The target was prefoldin subunit 1 from Pentapetalae, possibly a single domain of the protein. The starting binder was an antibody Fv with a heavy chain (HC) and a light chain (LC), numbered sequentially along each chain.

Target: MATTLSSSSAAAAMADSTQSLLKQVRSHEVSIAELSALSSSRTVYQKNGNIFFRTSVQQATASEKKQLDTLKAKLQKLNPAN

Starting design: VH: EVQLVESGGGLVQPGGSLRLSCAASGFTLGDYIIHWVRQAPGKGLEWVASIFAGPGDPSYADSVKGRFTISADTSKNTAYLQMNSLRAEDTAVYYCARGNITGVVTHGSYFGYWGQGTLVTVSS VL: DIQMTQSPSSLSASVGDRVTITCRASQSISNLLAWYQQKPGKAPKLLIYSASYLQSGVPSRFSGSRSGTDFTLTISSLQPEDFATYYCQQYYSDPLTFGQGTKVEIK

This is the structural model for those sequences.
């Protein structure tokens, strides 16, 4: 009973972590797509710590792409080919 | 769980004032744009005002400029709509809503989460 | 101001039908369009954002597409719980504007 519950809990925790990362990936992908629709003159804010700072579309796009790449790498570790 | 709960609606005479509250839970208000959207009885949806709660950056529909003030108190995780000089055409259900945010924000948003609304009736 | 024109204003359809609702923007808004469902006495519910991305928890029978300034919401197989009014909304620029709504009635 306890051993089976422990195994199920570990699998559930892995599934929850994967779902959380997938939501974050989708969020960054949407951000990048929406940023690509904006003129370079639009006011854009980006979070740094707990505060939003005004930035450029180009800088925000570059930052979102870096974060997306990091998250995709984490996803690969959670879902290895073997 | 993301929740938005409106309060402060009621019956008021033309020229009167009301203050609506939007109490947020399950997220940090300062990270999001908060919106007020209204719907007159039997009619469609009309955007009223938005605020990026963290920086305190508001915007308004022309129909309410100078009469309504949107604000946010991040310490209470609550947004407000102060409505002054109310008119019969302001009669509506008022919804507060939250956009989906990714850490990058610009004006113009879609409304991922909605409260259940509060009725404002402006009548003699 | 960007005008959003929905068609049709209303439609009747049977369970299992493919339903298509169209929304036209008065100018280019890129992909910055959302679709909402509203049932009587309830708040609107987000279905689609960024023209074609399905919101979490929304059934896969809902889909969105864009061709220029024309946007389409499709319900591939209409269900009894899909009777509602549907709204499009642009978020390209202020003021944020909605279509007038499309009422879907089940025969």
């Amino acid at each position: 009973m306890a051993t089976t519950l422990s195994s199920s809990s570990a699998a559930a925790a892995m599934a929850d972590s994967t779902q959380s990362l997938l939501k974050q990936v989708r969020s960054h992908e949407v951000s990048i797509a929406e940023l690509s629709a904006l003129s370079s003159s639009r006011t854009v804010y980006q979070k740094n710590g707990n505060i939003f700072f005004r930035t450029s579309v180009q800088q925000a796009t570059a930052s979102e792409k870096k974060q997306l790449d990091t998250l995709k790498a984490k996803l690969q570790k959670l879902n290895p080919a073997n | 769980e993301v929740q938005l709960v409106e309060s402060g609606g009621g019956l008021v005479q033309p020229g009167g004032s009301l203050r609506l509250s939007c109490a947020a839970s399950g997220f940090t208000l300062g990270d999001y744009i908060i919106h007020w959207v209204r719907q007159a009885p039997g009619k469609g949806l009309e955007w009223v005002a938005s605020i990026f709660a963290g920086p305190g950056d508001p915007s308004y529909a022309d129909s309410v400029k100078g009469r309504f003030t949107i604000s946010a108190d991040t310490s209470k995780n609550t947004a407000y709509l102060q409505m002054n000089s109310l008119r019969a055409e302001d009669t509506a259900v008022y919804y507060c809503a939250r956009g989906n945010i990714t850490g990058v924000v610009t004006h113009g948003s879609y409304f991922g989460y909605w409260g259940q609304g509060t009725l404002v009736t402006v009548s003699s | 101001d960007i005008q959003m024109t929905q068609s049709p204003s209303s439609l009747s359809a049977s369970v299992g039908d493919r339903v298509t609702i169209t929304c036209r923007a008065s100018q280019s808004i890129s992909n910055l369009l959302a679709w909402y469902q509203q049932k009587p006495g309830k708040a609107p519910k987000l279905l689609i954002y960024s023209a074609s991305y399905l919101q979490s928890g929304v059934p896969s029978r809902f889909s969105g597409s864009r061709s220029g300034t024309d946007f389409t919401l499709t319900i591939s197989s209409l269900q009894p719980e899909d009777f509602a009014t549907y709204y499009c909304q642009q978020y390209y620029s202020d003021p944020l504007t909605f279509g007038q709504g499309t009422k879907v009635e089940i025969k």

The site combined a helical face, including target Arg26, Val30 and Glu34, with a loop around Arg42 and strands bearing Tyr45, Lys47 and Phe52. The LC lay mainly against the helix and the HC mainly against the strands. Binding was never measured; every structure and outcome here came from computational prediction.

## Mutant 1: HC Thr106Val

HC Thr106, in CDR-H3, rested against target Leu38. Replacing it with valine was likely neutral for binding, and the starting design was kept. Val106 formed a backbone hydrogen bond with target Tyr45 and met Phe52, while HC Val105 lost Phe52 and HC Val104 lost Leu35. The loop seemed to have slid, trading contacts evenly.

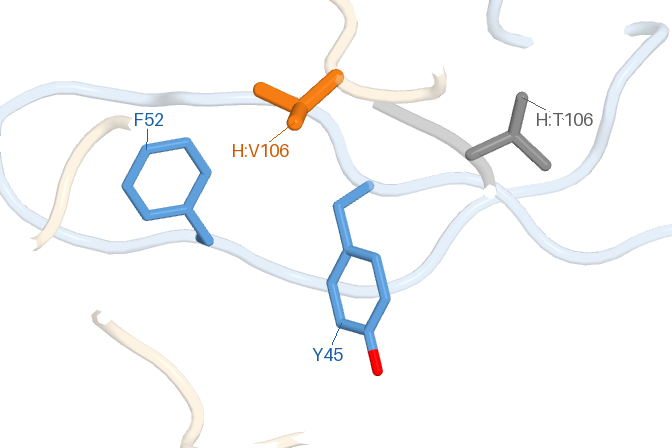
HC Thr106Val near target Tyr45 and Phe52, with the old binder overlaid on the new pose; the old side chain is gray, the new one orange and the target's residues blue. The close-ups each come from a single predicted structure, whose polar contacts are dashed; the text goes by what most predictions agree on, which may be fewer bonds.

## Mutant 2: HC Thr102Gly

HC Thr102, in CDR-H3, hydrogen-bonded to target Ser31. With glycine there, predicted binding was about the same, and the replacement was dropped. Gly102 made no lasting target contact, suggesting that the bond to Ser31 contributed little.

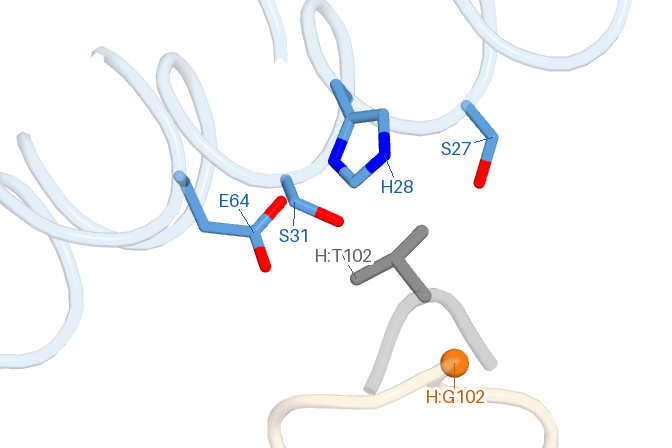
HC Thr102Gly with target Ser27, His28, Ser31 and Glu64.

## Mutant 3: HC Ile101His

HC Ile101, in CDR-H3, lay against target Phe52. We expected the histidine mutant to bind more strongly, and it became the best design so far. His101 had no persistent target contact in this model, and HC Val105 also lost Phe52, so the contacts did not explain the gain.

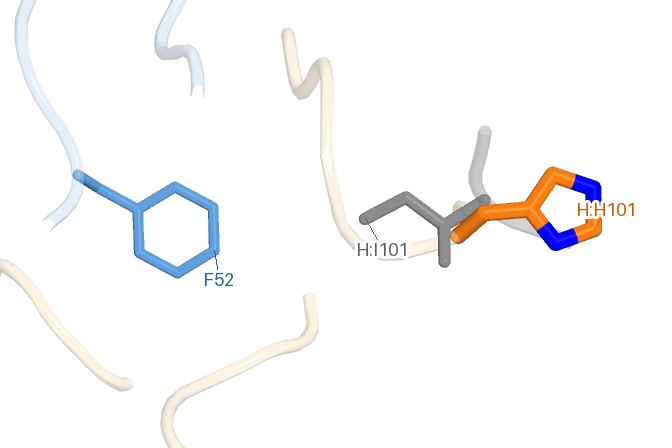
HC Ile101His beside target Phe52.

## Mutant 4: HC Thr106Val

Valine was tried again on the His101 background, where HC Thr106 only grazed target Thr43. The mutant was modelled as equivalent to the best design so far and was set aside. Val106 brushed target Thr43 and Val44. With so little contact, exchanging a hydroxyl for a methyl probably mattered little.

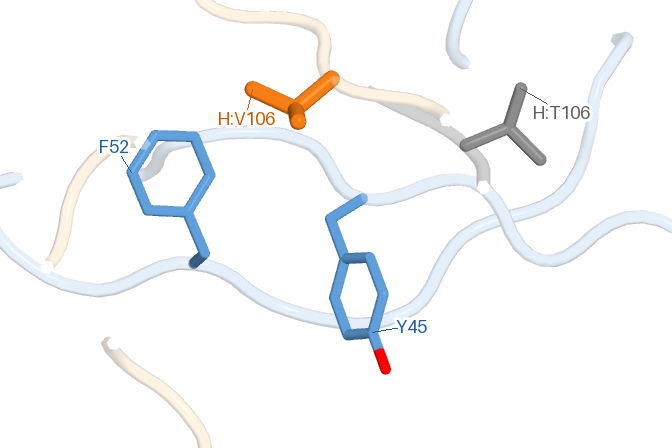
HC Thr106Val with target Tyr45 and Phe52, the old binder superimposed on the new pose.

## Mutant 5: HC Pro55Ala + Thr106Val + His107Asp

HC Pro55, in CDR-H2, leaned on target Tyr45, while HC Thr106 and His107, in CDR-H3, skimmed Thr43 and Arg42 respectively. Predicted binding after the three replacements was weaker, and none was kept. The complex could not be placed reliably, leaving no contacts to interpret. Val106 alone had been tolerated, which pointed toward the other replacements or the combination.

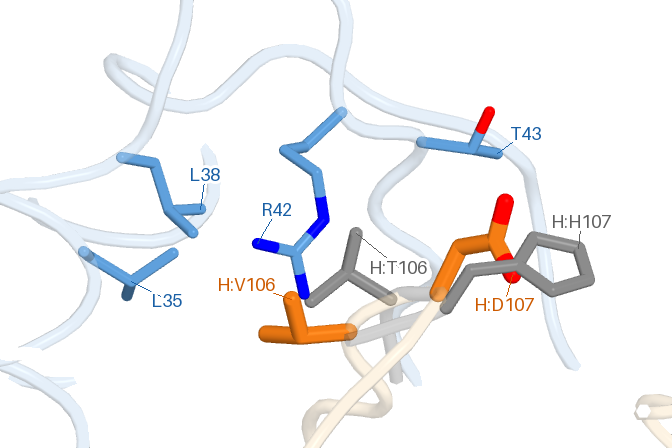
HC His107Asp + Thr106Val with target Leu35, Leu38, Arg42 and Thr43.

## Mutant 6: HC Pro55Ala + His107Asp + Phe111Leu

HC Pro55 contacted target Tyr45, HC His107 lightly touched Arg42, and HC Phe111, at the base of CDR-H3, made no regular target contact. Together the replacements were likely detrimental to binding and were discarded. The pose was again uncertain. Mutants 5 and 6 shared Ala55 and Asp107, but could not separate their effects.

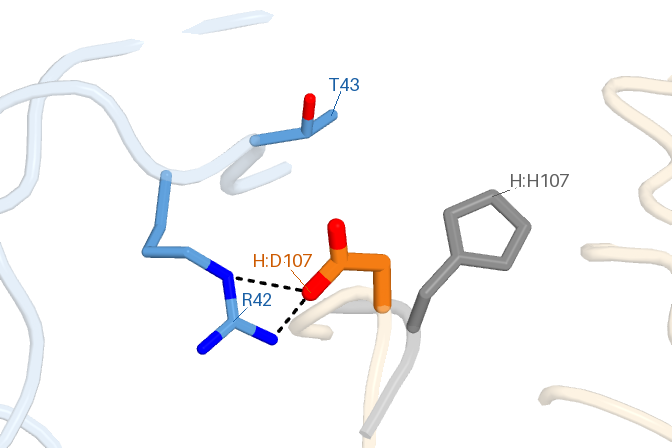
HC His107Asp near target Arg42 and Thr43.

## Mutant 7: HC Ile33Phe + Pro58Thr

Neither HC Ile33 in CDR-H1 nor HC Pro58 in CDR-H2 consistently touched the target. With both replaced, the Fv plausibly bound better in the model, and this became the best design so far. The new residues also stayed off the target, but HC Thr102, Val104 and Val105 gained contacts with target Ser27, Ala60 and Phe52 respectively. Either replacement, or both, may have helped seat CDR-H3.

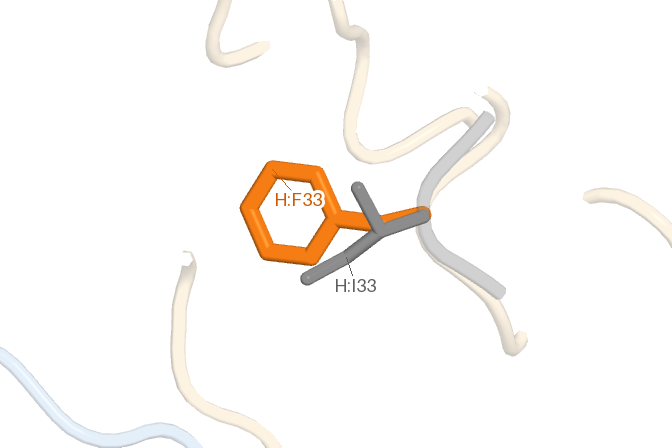
HC Ile33Phe, with no target residue close enough to draw.

## Mutant 8: HC Asp31Met + LC Tyr92Trp

HC Asp31, in CDR-H1, formed a salt bridge with target Lys47 and touched Phe52; LC Tyr92, in CDR-L3, made a backbone hydrogen bond to Arg42. We expected weaker binding from this mutant than from the best design so far, and did not keep it. Met31 lay against target Lys47, Asn50 and Phe52, Trp92 retained the backbone bond, and HC Thr102 switched its hydrogen bond from Glu64 to Ser31. Losing the salt bridge was a plausible cause, though the tryptophan's bulk could not be excluded.

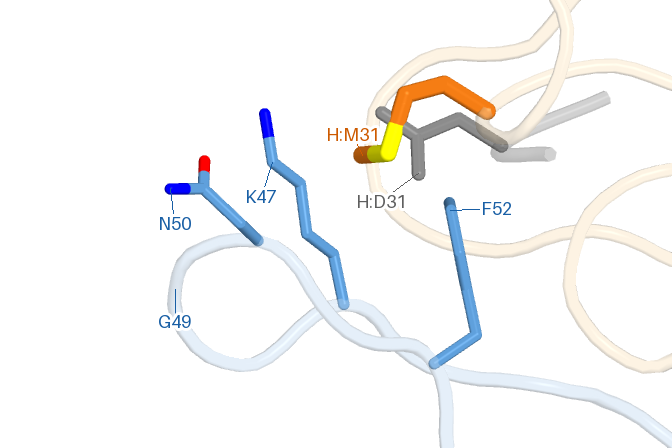
HC Asp31Met among target Lys47, Gly49, Asn50 and Phe52.

## Mutant 9: LC Tyr91Phe

LC Tyr91, in CDR-L3, lay against target Glu34 and hydrogen-bonded to it. The phenylalanine mutant was predicted to be a much weaker binder and was rejected. Phe91 lost Glu34 and merely grazed Arg42, and HC Thr102 lost its bond to Glu64. Since only a hydroxyl had been removed, its bond to the carboxylate was probably an important anchor.

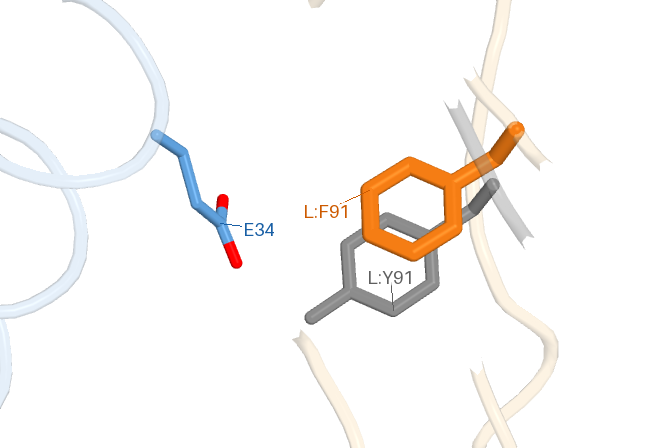
LC Tyr91Phe beside target Glu34.

## Mutant 10: HC His101Gly + Thr106Val

In the best design so far, HC His101 now touched target Phe52 and HC Thr106 touched Leu38. Computed binding after both replacements was about the same, so neither was adopted. Gly101 lost contact, while Val106 met target Phe52 and formed a backbone bond with Tyr45. The backbone bond to Lys47 passed from HC Gly103 to Val104. As in mutant 1, the loop apparently shifted by a residue, with gains offsetting losses.

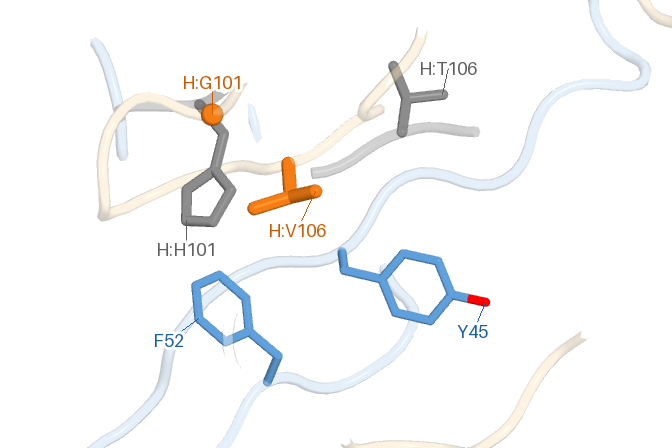
HC Thr106Val + His101Gly near target Tyr45 and Phe52, with the old binder overlaid on the new pose.

## Mutant 11: HC His107Asp

HC His107 had no stable target contact at this stage. Aspartate alone was likely detrimental to binding and was not retained. Asp107 gained a salt bridge with target Arg42, and HC Phe33 and Asp57 picked up contact with Tyr45, but HC Thr102 exchanged Glu64 for Ser31. The new charge pair may not have repaid the cost of desolvating it or adjusting the loop. Asp107 could therefore also have hurt mutants 5 and 6.

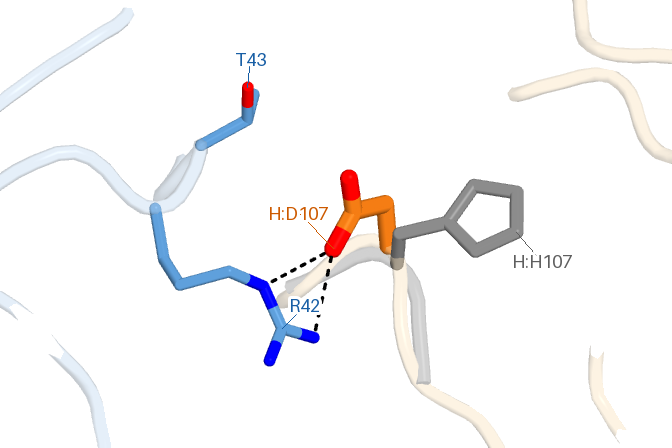
HC His107Asp with target Arg42 and Thr43.

## Mutant 12: LC Tyr53Phe + Leu54Pro

In CDR-L2, LC Tyr53 rested on target Arg26 and Val30, and LC Leu54 made a backbone hydrogen bond to Arg26. With this pair replaced, the Fv plausibly bound worse in the model, and the mutant was dropped. The local contacts survived, but HC Thr102 lost its bond to target Glu64 and HC Val104 lost Ala60. A small shift in docking was possible, though neither replacement could be singled out.

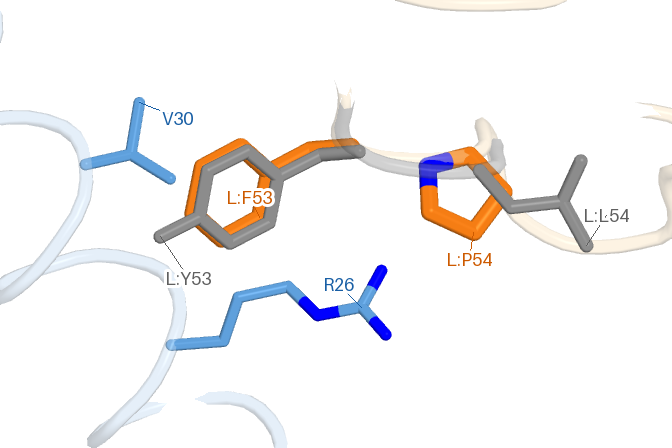
LC Tyr53Phe + Leu54Pro with target Arg26 and Val30.

## Mutant 13: HC Phe111Leu

HC Phe111 sat at the base of CDR-H3 without holding any target residue. We expected stronger binding from the leucine mutant, which became the best design so far. Leu111 made no lasting target contact either, so the contacts offered no explanation. A smaller side chain may have changed how the loop was supported.

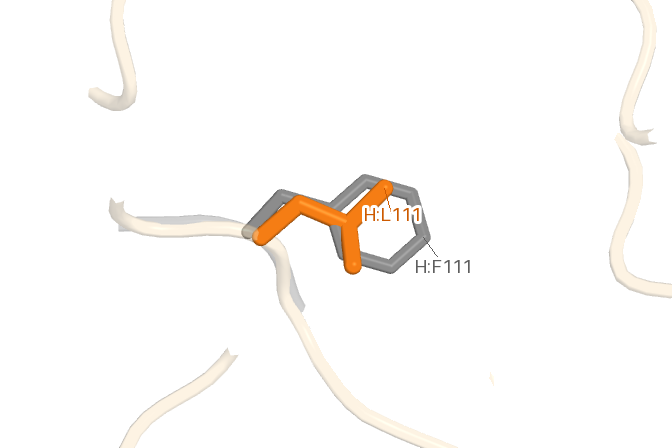
HC Phe111Leu, with no target residue within drawing range.

## Mutant 14: HC Gly54Ala + Pro55Ala + Thr106Val

HC Gly54, in CDR-H2, had no regular target contact, HC Pro55 touched target Tyr45, and HC Thr106 touched Leu38 and Val44. The triple mutant was modelled as a stronger binder and became the best design so far. Ala54 reached target Phe52, Ala55 kept Tyr45, and Val106 kept Val44 but left Leu38. A new methyl against an aromatic ring was a reasonable source of the gain, but no mutant isolated it. Ala55 was evidently acceptable here, without Asp107.

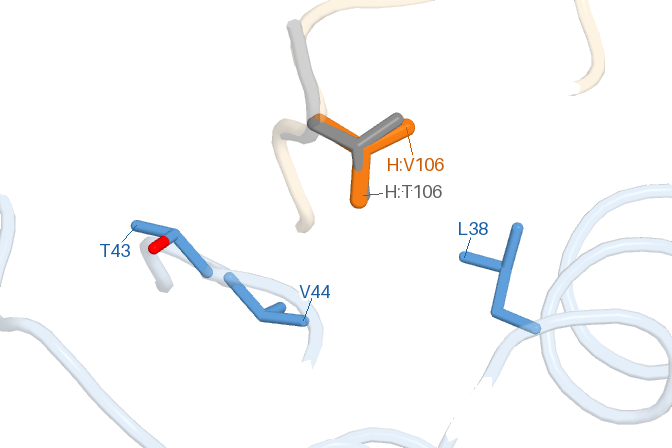
HC Thr106Val with target Leu38, Thr43 and Val44.

## Mutant 15: HC Asp57Met + Gly103Met

HC Asp57, in CDR-H2, touched and hydrogen-bonded to target Tyr45, while HC Gly103, in CDR-H3, paired with the backbone of Lys47. Predicted binding after the two replacements was far weaker, and both were discarded. Met57 touched Tyr45 without the hydrogen bond; Met103 kept the backbone bond and leaned on Lys47. HC His101 lost target Phe52, and LC Tyr49 lost its bond to Arg26. The missing polar bond, crowding at the former glycine, or both could have been responsible.

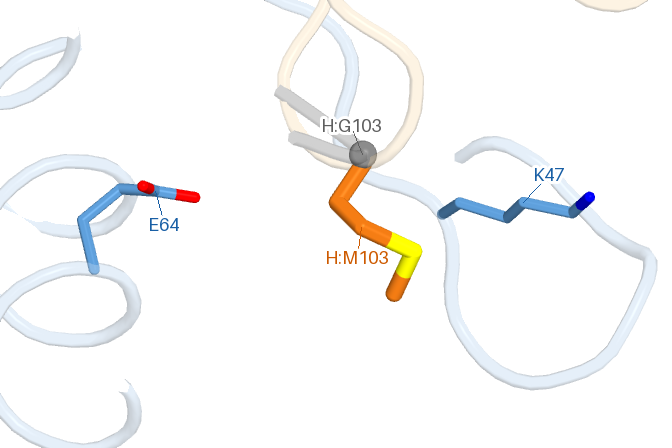
HC Gly103Met with target Lys47 and Glu64.

## Mutant 16: LC Ser50Lys

LC Ser50, in CDR-L2, hydrogen-bonded to target Glu34. Lysine was likely to be strongly detrimental to binding and was rejected. Lys50 formed a salt bridge with Glu34 and HC Phe33 gained Tyr45, but HC Thr102 lost target Ser27, His28 and Glu64. The long side chain probably displaced the target from its fit against CDR-H3, despite the complementary charge.

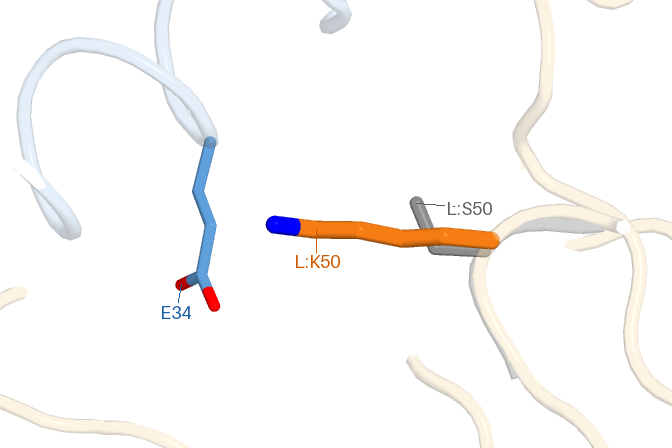
LC Ser50Lys beside target Glu34, the old binder superimposed on the new pose.

## Mutant 17: LC Ser30Tyr

LC Ser30, in CDR-L1, only brushed target Ala37. With tyrosine in place, predicted binding was about the same, and the replacement was not kept. Tyr30 settled against Ala37, while LC Tyr49 lost its hydrogen bond to Arg26. The two effects may have cancelled.

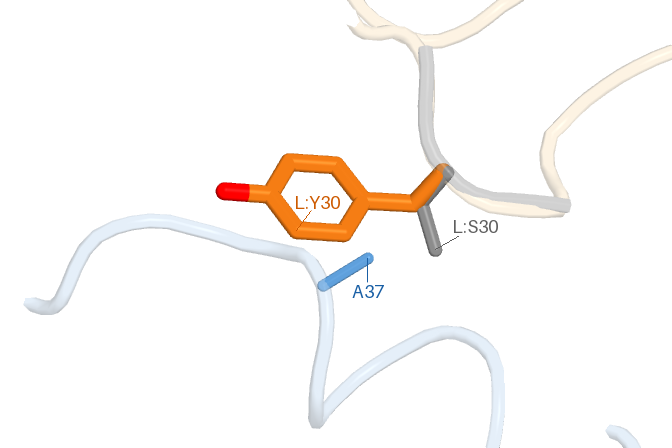
LC Ser30Tyr beside target Ala37.

## The final design

Mutant 14 was the best overall, carrying HC Ile33Phe + Gly54Ala + Pro55Ala + Pro58Thr + Ile101His + Thr106Val + Phe111Leu and an unchanged LC. It was predicted to bind far better than the starting design, with a confidently modelled interface.

Final design: VH: EVQLVESGGGLVQPGGSLRLSCAASGFTLGDYFIHWVRQAPGKGLEWVASIFAAAGDTSYADSVKGRFTISADTSKNTAYLQMNSLRAEDTAVYYCARGNHTGVVVHGSYLGYWGQGTLVTVSS VL: DIQMTQSPSSLSASVGDRVTITCRASQSISNLLAWYQQKPGKAPKLLIYSASYLQSGVPSRFSGSRSGTDFTLTISSLQPEDFATYYCQQYYSDPLTFGQGTKVEIK

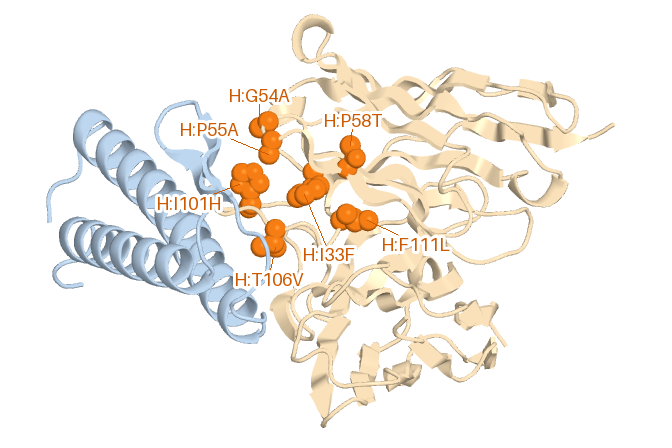
The whole final complex, with the target pale blue, the binder pale orange and side chains that differ from the start as orange spheres.

## What the predictions favored

On the target's helix, the predictions favored hydroxyl donors around Glu34: tyrosine at LC 91 and a small serine at LC 50. LC Tyr49 and Tyr53 covered target Arg26 and Val30, and LC Leu32 lay against Glu34 and Ala37.

Along the strand, HC Gly103 and Val105 paired with the backbone of target Lys47 and Tyr45, while HC Val104 fitted among Leu35, Gln46, Ala60 and Glu64. Target Tyr45 and Phe52 suited nonpolar contact from HC Phe52, Ala54, Ala55 and Val105, flanked by HC Asp31 pairing with Lys47 and HC Asp57 bonding to Tyr45. HC 106 accepted threonine or valine. Residues off the interface mattered too, with leucine preferred at HC 111.

The predictions disfavored removing the LC Tyr91 hydroxyl, and adding salt bridges through LC Lys50 or HC Asp107. They also disfavored the paired replacements that put methionine at HC 31 or at HC 57 and 103, and LC Tyr53Phe + Leu54Pro. An added contact was a poor guide whenever it came at the expense of the existing fit.